User: The target is a putative pre-16S rRNA nuclease from Leptotrichiaceae: MKYIGIDYGDTRIGISTCDTLEILATGYCTINRQKEDAITRILEICKEENSYELVIGKPLRLNGNSEIQVEKVEKFSLELKKKEPKINIYYIDERLTTKQAEFYLRTSKKNAKQKRQVVDQIAATIILQTFLDKKNSMNKKNWTE

The starting design is a 72-residue minibinder: QYYNEAEMKAILIREIRRYANDPEASRRIREVWIIFNGFSILLRMGDPEAARVEREANIALNELLKWLKAKQ

Structure prediction before any mutation:
């Protein structure tokens, strides 16, 4: 089964996908919300990837404007599900992924000139990878059979 | 050895499955996966930096495979 990773933002949304073995996440695209409707584009991606399983990062709750951003993410998720009821949404707490995201972005940055679209897709990849790692950790007994 | 995008992806998927119960190997494989993601994204965007990052990803992947072989 494929999952689609989403790094929500007001201006741009990073998208990632994974292999059918659910092991490794890769960048897919960046949606420019100023140029197209994000809900419509994500529904198209669901069709392209034959996946209606969405993993969305939630911002940290306790610092600054995190409550407003959580509300935005949750409203966005509800709009997606309203338009396509077969969508399933999973959340990853970005507080748990912050150190991993910083490490991954720093490592990539050292070897390449970063573009904003690359950064957005890497963030979506880290969100999805965190979900896949948790899921696979819970299923390790199935591998030894 | 020189690997294209599809070959690098297949190798990294194979090795992460193979070494799933080895935390050190898994960590090293995922570090190379990050470099590969940067290359893959740049390539799909048609960015001229893709060629340079492709070489870096190949170097990292070959070093990883060498380390994994020595571990056996």
């Amino acid at each position: 089964m494929k999952y689609i990773g989403i790094d929500y933002g007001d201006t741009r949304i990073g998208i990632s996908t994974c292999d059918t073995l659910e092991i490794l996440a890769t960048g897919y695209c960046t949606i420019n919300r100023q140029k197209e409707d994000a809900i419509t584009r994500i529904l198209e991606i669901c069709k392209e990837e034959n996946s209606y399983e969405l993993v969305i990062g939630k911002p940290l709750r306790l610092n600054g404007n995190s409550e407003i951003q959580v509300e935005k993410v949750e409203k966005f998720s509800l709009e997606l599900k309203k338009k396509e009821p077969k969508i399933n949404i999973y959340y990853i707490d970005e507080r748990l992924t912050t150190k991993q995201a910083e490490f991954y972005l720093r490592t990539s940055k050292k070897n390449a000139k970063q573009k904003r679209q690359v950064v957005d897709q890497i963030a979506a990849t880290i969100i999805l990878q965190t979900f896949l790692d948790k899921k696979n950790s819970m299923n390790k007994k199935n591998w030894t059979e | 050895q020189y690997y294209n995008e599809a070959e690098m992806k297949a190798i990294l998927i194979r090795e992460i499955r193979r070494y799933a119960n080895d935390p050190e190997a898994s960590r090293r494989i995922r570090e190379v996966w990050i470099i590969f993601n940067g290359f893959s994204i740049l390539l799909r965007m048609g960015d001229p930096e893709a060629a340079r990052v492709e070489r870096e990803a190949n170097i990292a992947l070959n070093e990883l495979l060498k380390w994994l072989k020595a571990k056996q």

Where do they meet?

Reply: The binder's second helix lies against a target strand, Ala25 to Gly27, and nearby helical residues including Tyr104, Val118, Ile122 and Asp133. Its first helix touches the target's loop residues Ile23 and Leu24. Every structure and verdict here comes from computational prediction, with nothing measured. Each trial mutates the parent, meaning the best binder so far, and is compared with it.

User: What does leucine in place of Ile16 do?

Reply: Ile16, in the first helix, rests against the target's Ile23 and Leu24. The mutation is predicted to be harmless but no improvement, so the parent stays. Leucine keeps both contacts, although binder Arg17 loses its hold on Ile23. Either aliphatic shape seems to suit this hydrophobic patch.

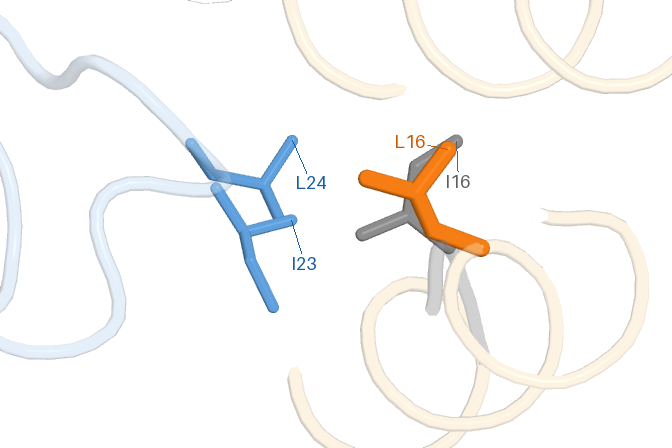
Leucine in place of Ile16, with the old side chain gray, the new one orange, and target Ile23 and Leu24 blue. Here and below, any dashes link polar atoms that lie close in one sampled model; the text follows the consensus of the predictions, so the two can differ.

User: And phenylalanine in place of Ile41?

Reply: Ile41, in the second helix, nestles among the target's Gly27, Val118, Gln121 and Ile122. Predicted affinity decreases sharply, and isoleucine stays. The variant has no reliable modelled placement, perhaps because the ring is too bulky for this pocket.

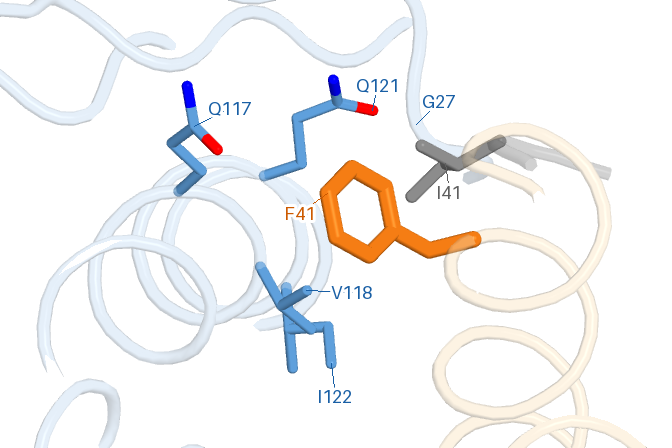
Phenylalanine in place of Ile41, with target Gly27, Val118, Gln121 and Ile122.

User: What about phenylalanine in place of Glu56?

Reply: Glu56, in the third helix, has no consistent contact with the target. The predicted effect is negative, so the parent is unchanged. The binding arrangement becomes uncertain, and the contacts do not explain why.

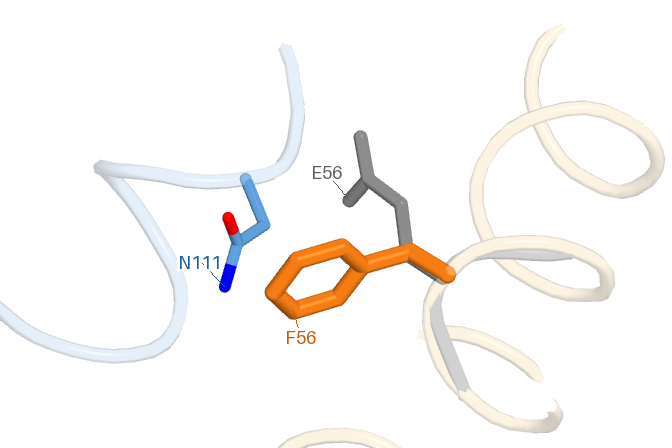
Phenylalanine in place of Glu56, overlaid on the parent's pose, with target Asn111.

User: How does glutamate in place of Arg30 fare?

Reply: Arg30, in the second helix, forms a salt bridge with the target's Asp133. This mutation is predicted to destabilize the complex greatly and is dropped. No dependable pose emerges. Reversing the charge probably turns an attraction into a repulsion.

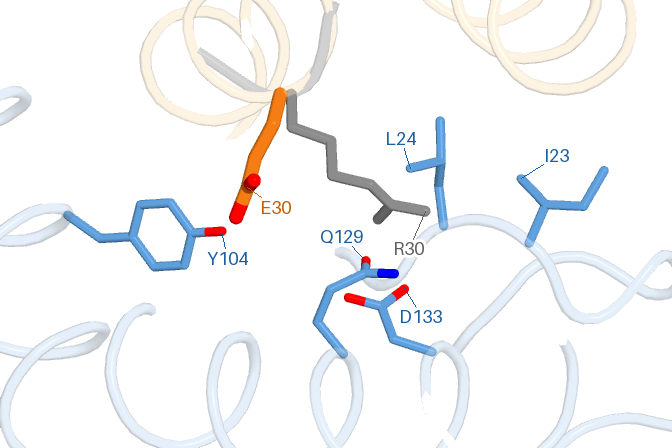
Glutamate in place of Arg30, overlaid on the parent's pose, with target Tyr104, Gln129 and Asp133.

User: What happens with tryptophan in place of Asn21?

Reply: Asn21, in a binder loop, only grazes the target's Lys140. Predicted affinity is about the same, and asparagine stays. Tryptophan lies against Lys140, and binder Arg52 gains a hydrogen bond to the backbone of target Arg106, so extra contacts need not mean a better design.

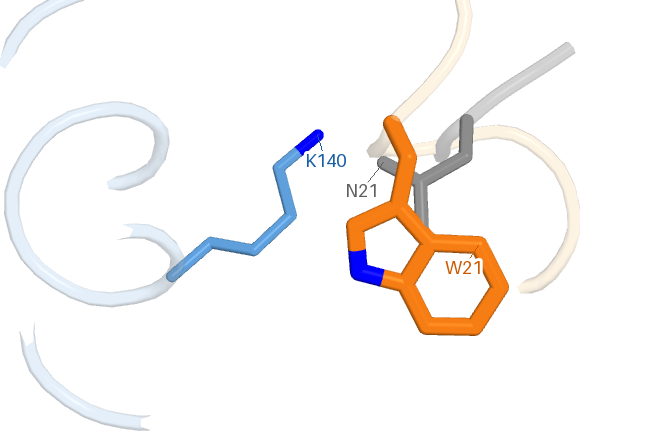
Tryptophan in place of Asn21, with target Lys140.

User: And histidine in place of Arg52?

Reply: In the parent, this third-helix arginine has no lasting partner on the target. The predicted effect is neutral, and the parent stands. Histidine finds no partner either, while binder Asn37 loses contact with target Thr26 at no apparent cost.

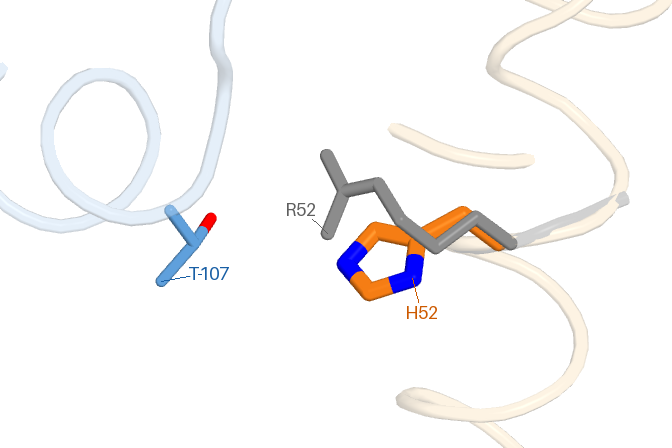
Histidine in place of Arg52, with the parent overlaid on the new pose and target Thr107 shown.

User: What does leucine in place of Arg17 do?

Reply: Arg17, in the first helix, leans on the target's Ile23. Leucine is predicted to weaken binding and is not kept. The variant cannot be placed with confidence. Arginine's longer reach or its charge may matter beside this loop.

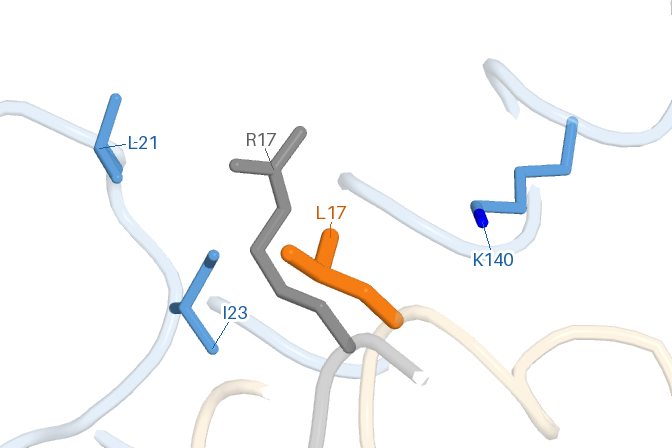
Leucine in place of Arg17, with target Leu21, Ile23 and Lys140.

User: What about glutamine in place of Arg30?

Reply: This again replaces the partner of the target's Asp133. Predicted affinity decreases, though less than with glutamate, and arginine stays. The pose is uncertain, but a neutral side chain would plausibly lose the salt bridge without adding repulsion.

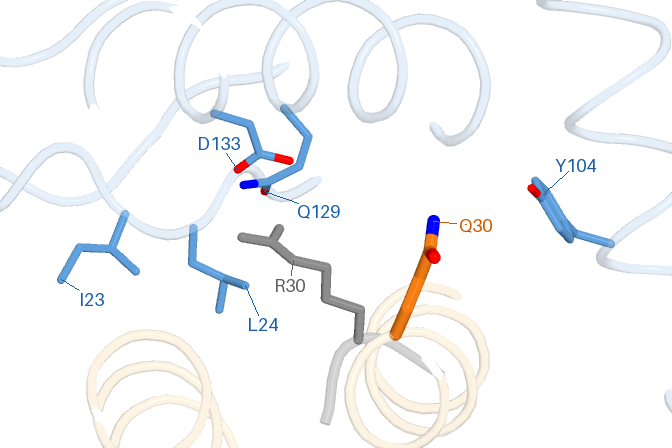
Glutamine in place of Arg30, with target Tyr104, Gln129 and Asp133.

User: And aspartate in place of Arg30?

Reply: The same salt bridge to target Asp133 is involved. The mutation is predicted to be very harmful and is discarded, with no trustworthy pose. Both acids fare worse than glutamine, which suggests that charge governs this position.

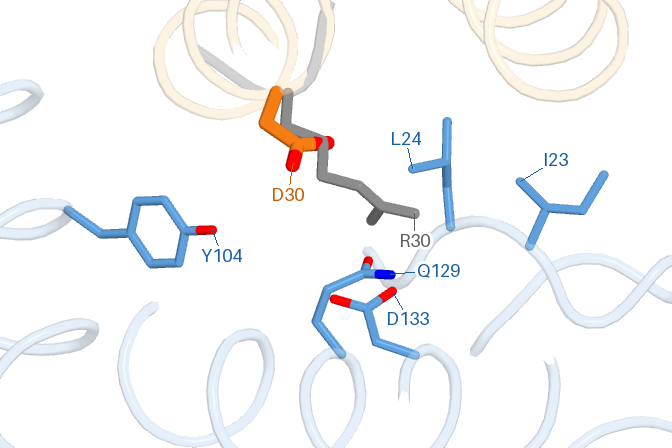
Aspartate in place of Arg30, overlaid on the parent's pose, with target Tyr104, Gln129 and Asp133.

User: How does valine in place of Ile41 compare?

Reply: Ile41 occupies the pocket beside the target's Val118 and Ile122. Valine is predicted to destabilize the complex, so isoleucine remains. No clear binding arrangement emerges. With one carbon fewer, valine may underfill a space that phenylalanine overfills.

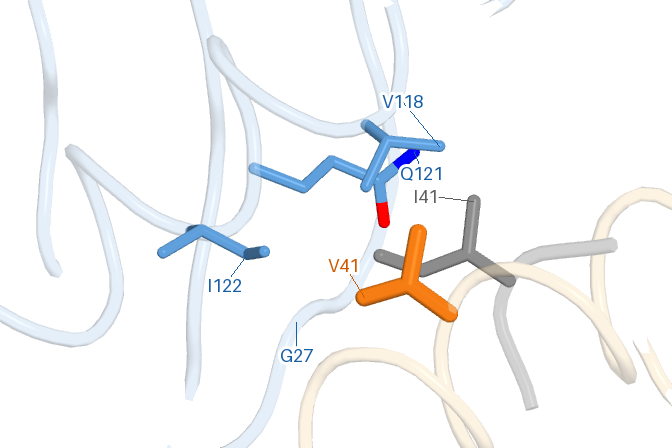
Valine in place of Ile41, with target Gly27, Val118, Gln121 and Ile122.

User: What happens with leucine in place of Glu56?

Reply: Glu56 makes no regular contact across the interface. Leucine is predicted to be harmful and is set aside. As with phenylalanine, the pose is unreliable. Contacts offer no explanation, though the binder itself may favor a polar residue here.

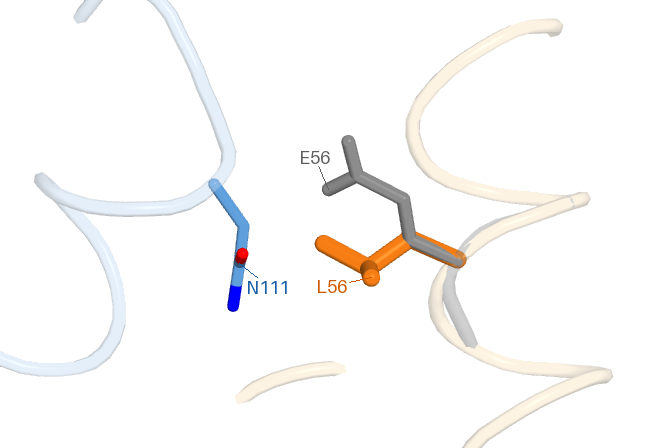
Leucine in place of Glu56, overlaid on the parent's pose, with target Asn111.

User: And glutamate in place of Gly38?

Reply: Gly38, in the second helix, has no persistent contact with the target. The mutation is predicted to strengthen binding, and this variant becomes the parent. Glutamate reaches the target's Leu105. That added packing may help, as may replacing flexible glycine with a residue better suited to a helix.

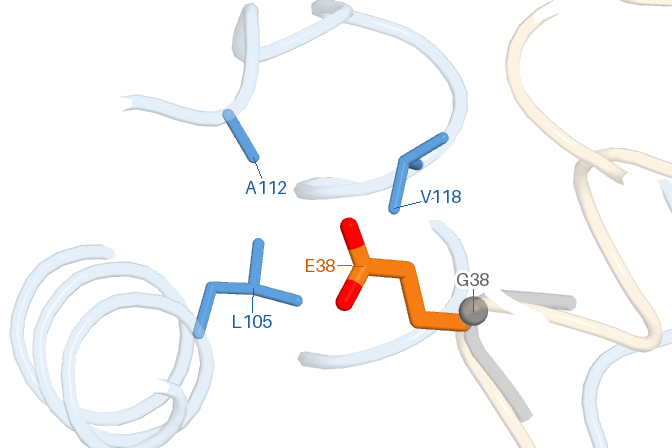
Glutamate in place of Gly38, with target Leu105, Ala112 and Val118.

User: What about glutamate in place of Arg44?

Reply: Arg44, in the second helix, hydrogen-bonds to the backbone of target Gly27. The predicted effect is negative, so arginine is retained. Glutamate makes no stable contact, probably because its shorter side chain cannot donate a hydrogen bond to a backbone carbonyl.

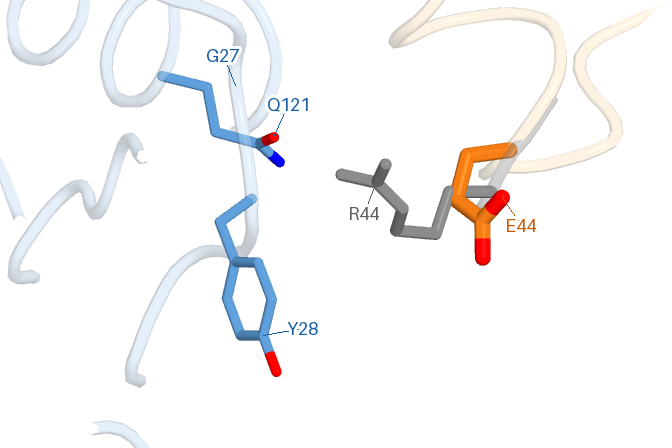
Glutamate in place of Arg44, with target Gly27, Tyr28 and Gln121.

User: What does isoleucine in place of Ala20 do?

Reply: Ala20, in the loop after the first helix, just brushes the target's Trp143. Predicted affinity increases, and the mutation joins Glu38 in the parent. Isoleucine settles against target Asp133, Asn136, Ser137 and Lys140, likely covering helical surface that alanine cannot reach.

Elsewhere, binder Lys9 meets target Leu24, the backbone of binder Arg18 hydrogen-bonds to target Lys140, and binder Asn21 hydrogen-bonds to target Ser137. Binder Trp33 loses its packing against target Ala25.

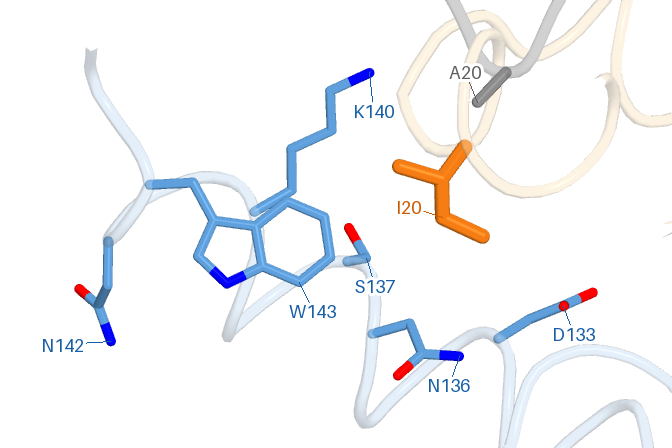
Isoleucine in place of Ala20, with target Asp133, Asn136, Ser137 and Lys140.

User: How does tyrosine in place of Phe36 fare?

Reply: Phe36, in the second helix, skims the target's Leu24 and Thr26. Tyrosine is predicted to be helpful and is carried forward. It touches the same residues just as lightly, while binder Asn37 gains contact with target Thr125. A small shift in seating is possible, but tyrosine's own contacts do not explain the gain.

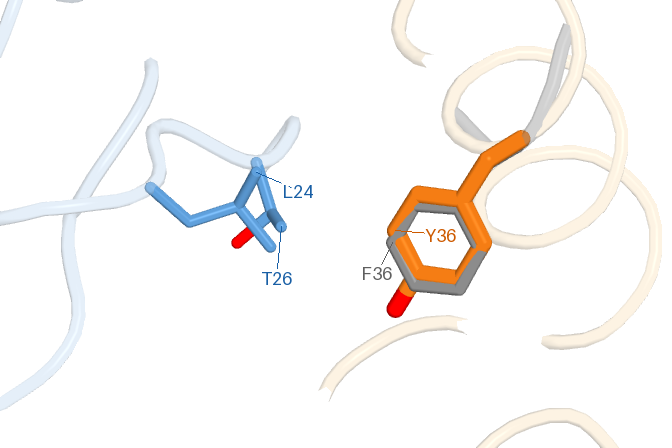
Tyrosine in place of Phe36, with target Leu24 and Thr26.

User: And methionine in place of Trp33?

Reply: In the current parent, this second-helix tryptophan presses against target Leu24, Thr125, Ile126 and Gln129, and hydrogen-bonds to Gln129 and the backbone of target Ala25. The mutation is predicted to stabilize the complex and enters the parent. Methionine keeps only the packing with Leu24 and Gln129. Binder Ile34 now reaches target Ile126, while binder Lys9 leaves target Leu24. A slimmer, flexible side chain may let the helix sit more comfortably.

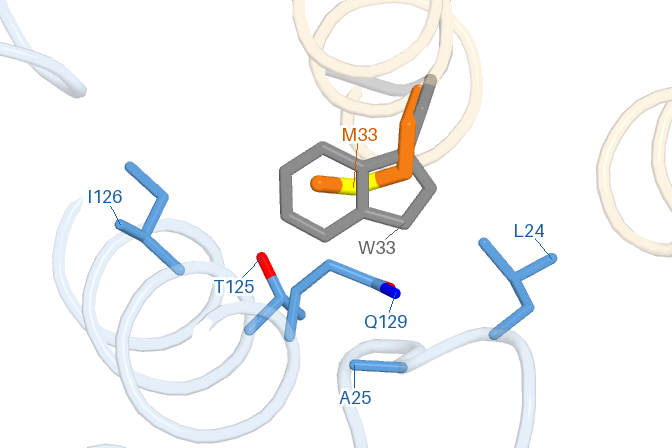
Methionine in place of Trp33, with target Leu24, Ala25, Thr125, Ile126 and Gln129.

User: What about aspartate in place of Glu56?

Reply: Glu56 still has no steady partner on the target. Predicted affinity is essentially unchanged, so glutamate stays. Aspartate also lacks a partner. Its tolerance, unlike phenylalanine's or leucine's, fits a preference for an acidic or polar residue.

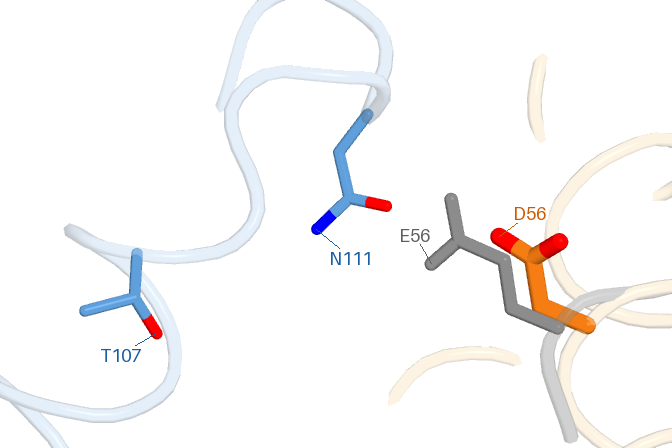
Aspartate in place of Glu56, with target Thr107 and Asn111.

User: Which design ranks highest overall?

Reply: The one combining Ile20, Met33, Tyr36 and Glu38. Its modelled interface is confident, and its predicted binding is far stronger than the starting design's: QYYNEAEMKAILIREIRRYINDPEASRRIREVMIIYNEFSILLRMGDPEAARVEREANIALNELLKWLKAKQ

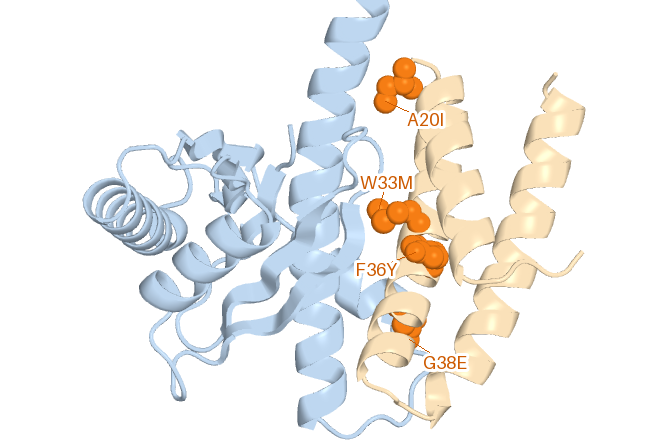
The whole final complex, with the target pale blue, the binder pale orange and side chains that differ from the start as orange spheres.

User: What does this target want from a binder?

Reply: The predictions favor a second helix with a positive charge at position 30, facing target Asp133, and isoleucine at 41, fitted beside target Val118 and Ile122. Binder Arg44 and Asn37 hydrogen-bond to the target strand's backbone, though no trial tests Asn37. On the same helix, flexible methionine is preferred to tryptophan at 33, tyrosine to phenylalanine at 36, and glutamate to glycine at 38. In the final model, that glutamate forms a salt bridge with target Lys110.

On the first helix, aliphatic side chains at 13 and 16 cover target Ile23 and Leu24, supported by binder Arg17. In the following loop, the larger hydrophobic isoleucine at 20 extends the interface along the target's helix.

The predictions argue against removing or, especially, reversing the charge at binder position 30. They also disfavor an aromatic ring or a smaller side chain at 41, an acid at 44, leucine at 17, and hydrophobic residues at 56, even though that position has no consistent contact with the target.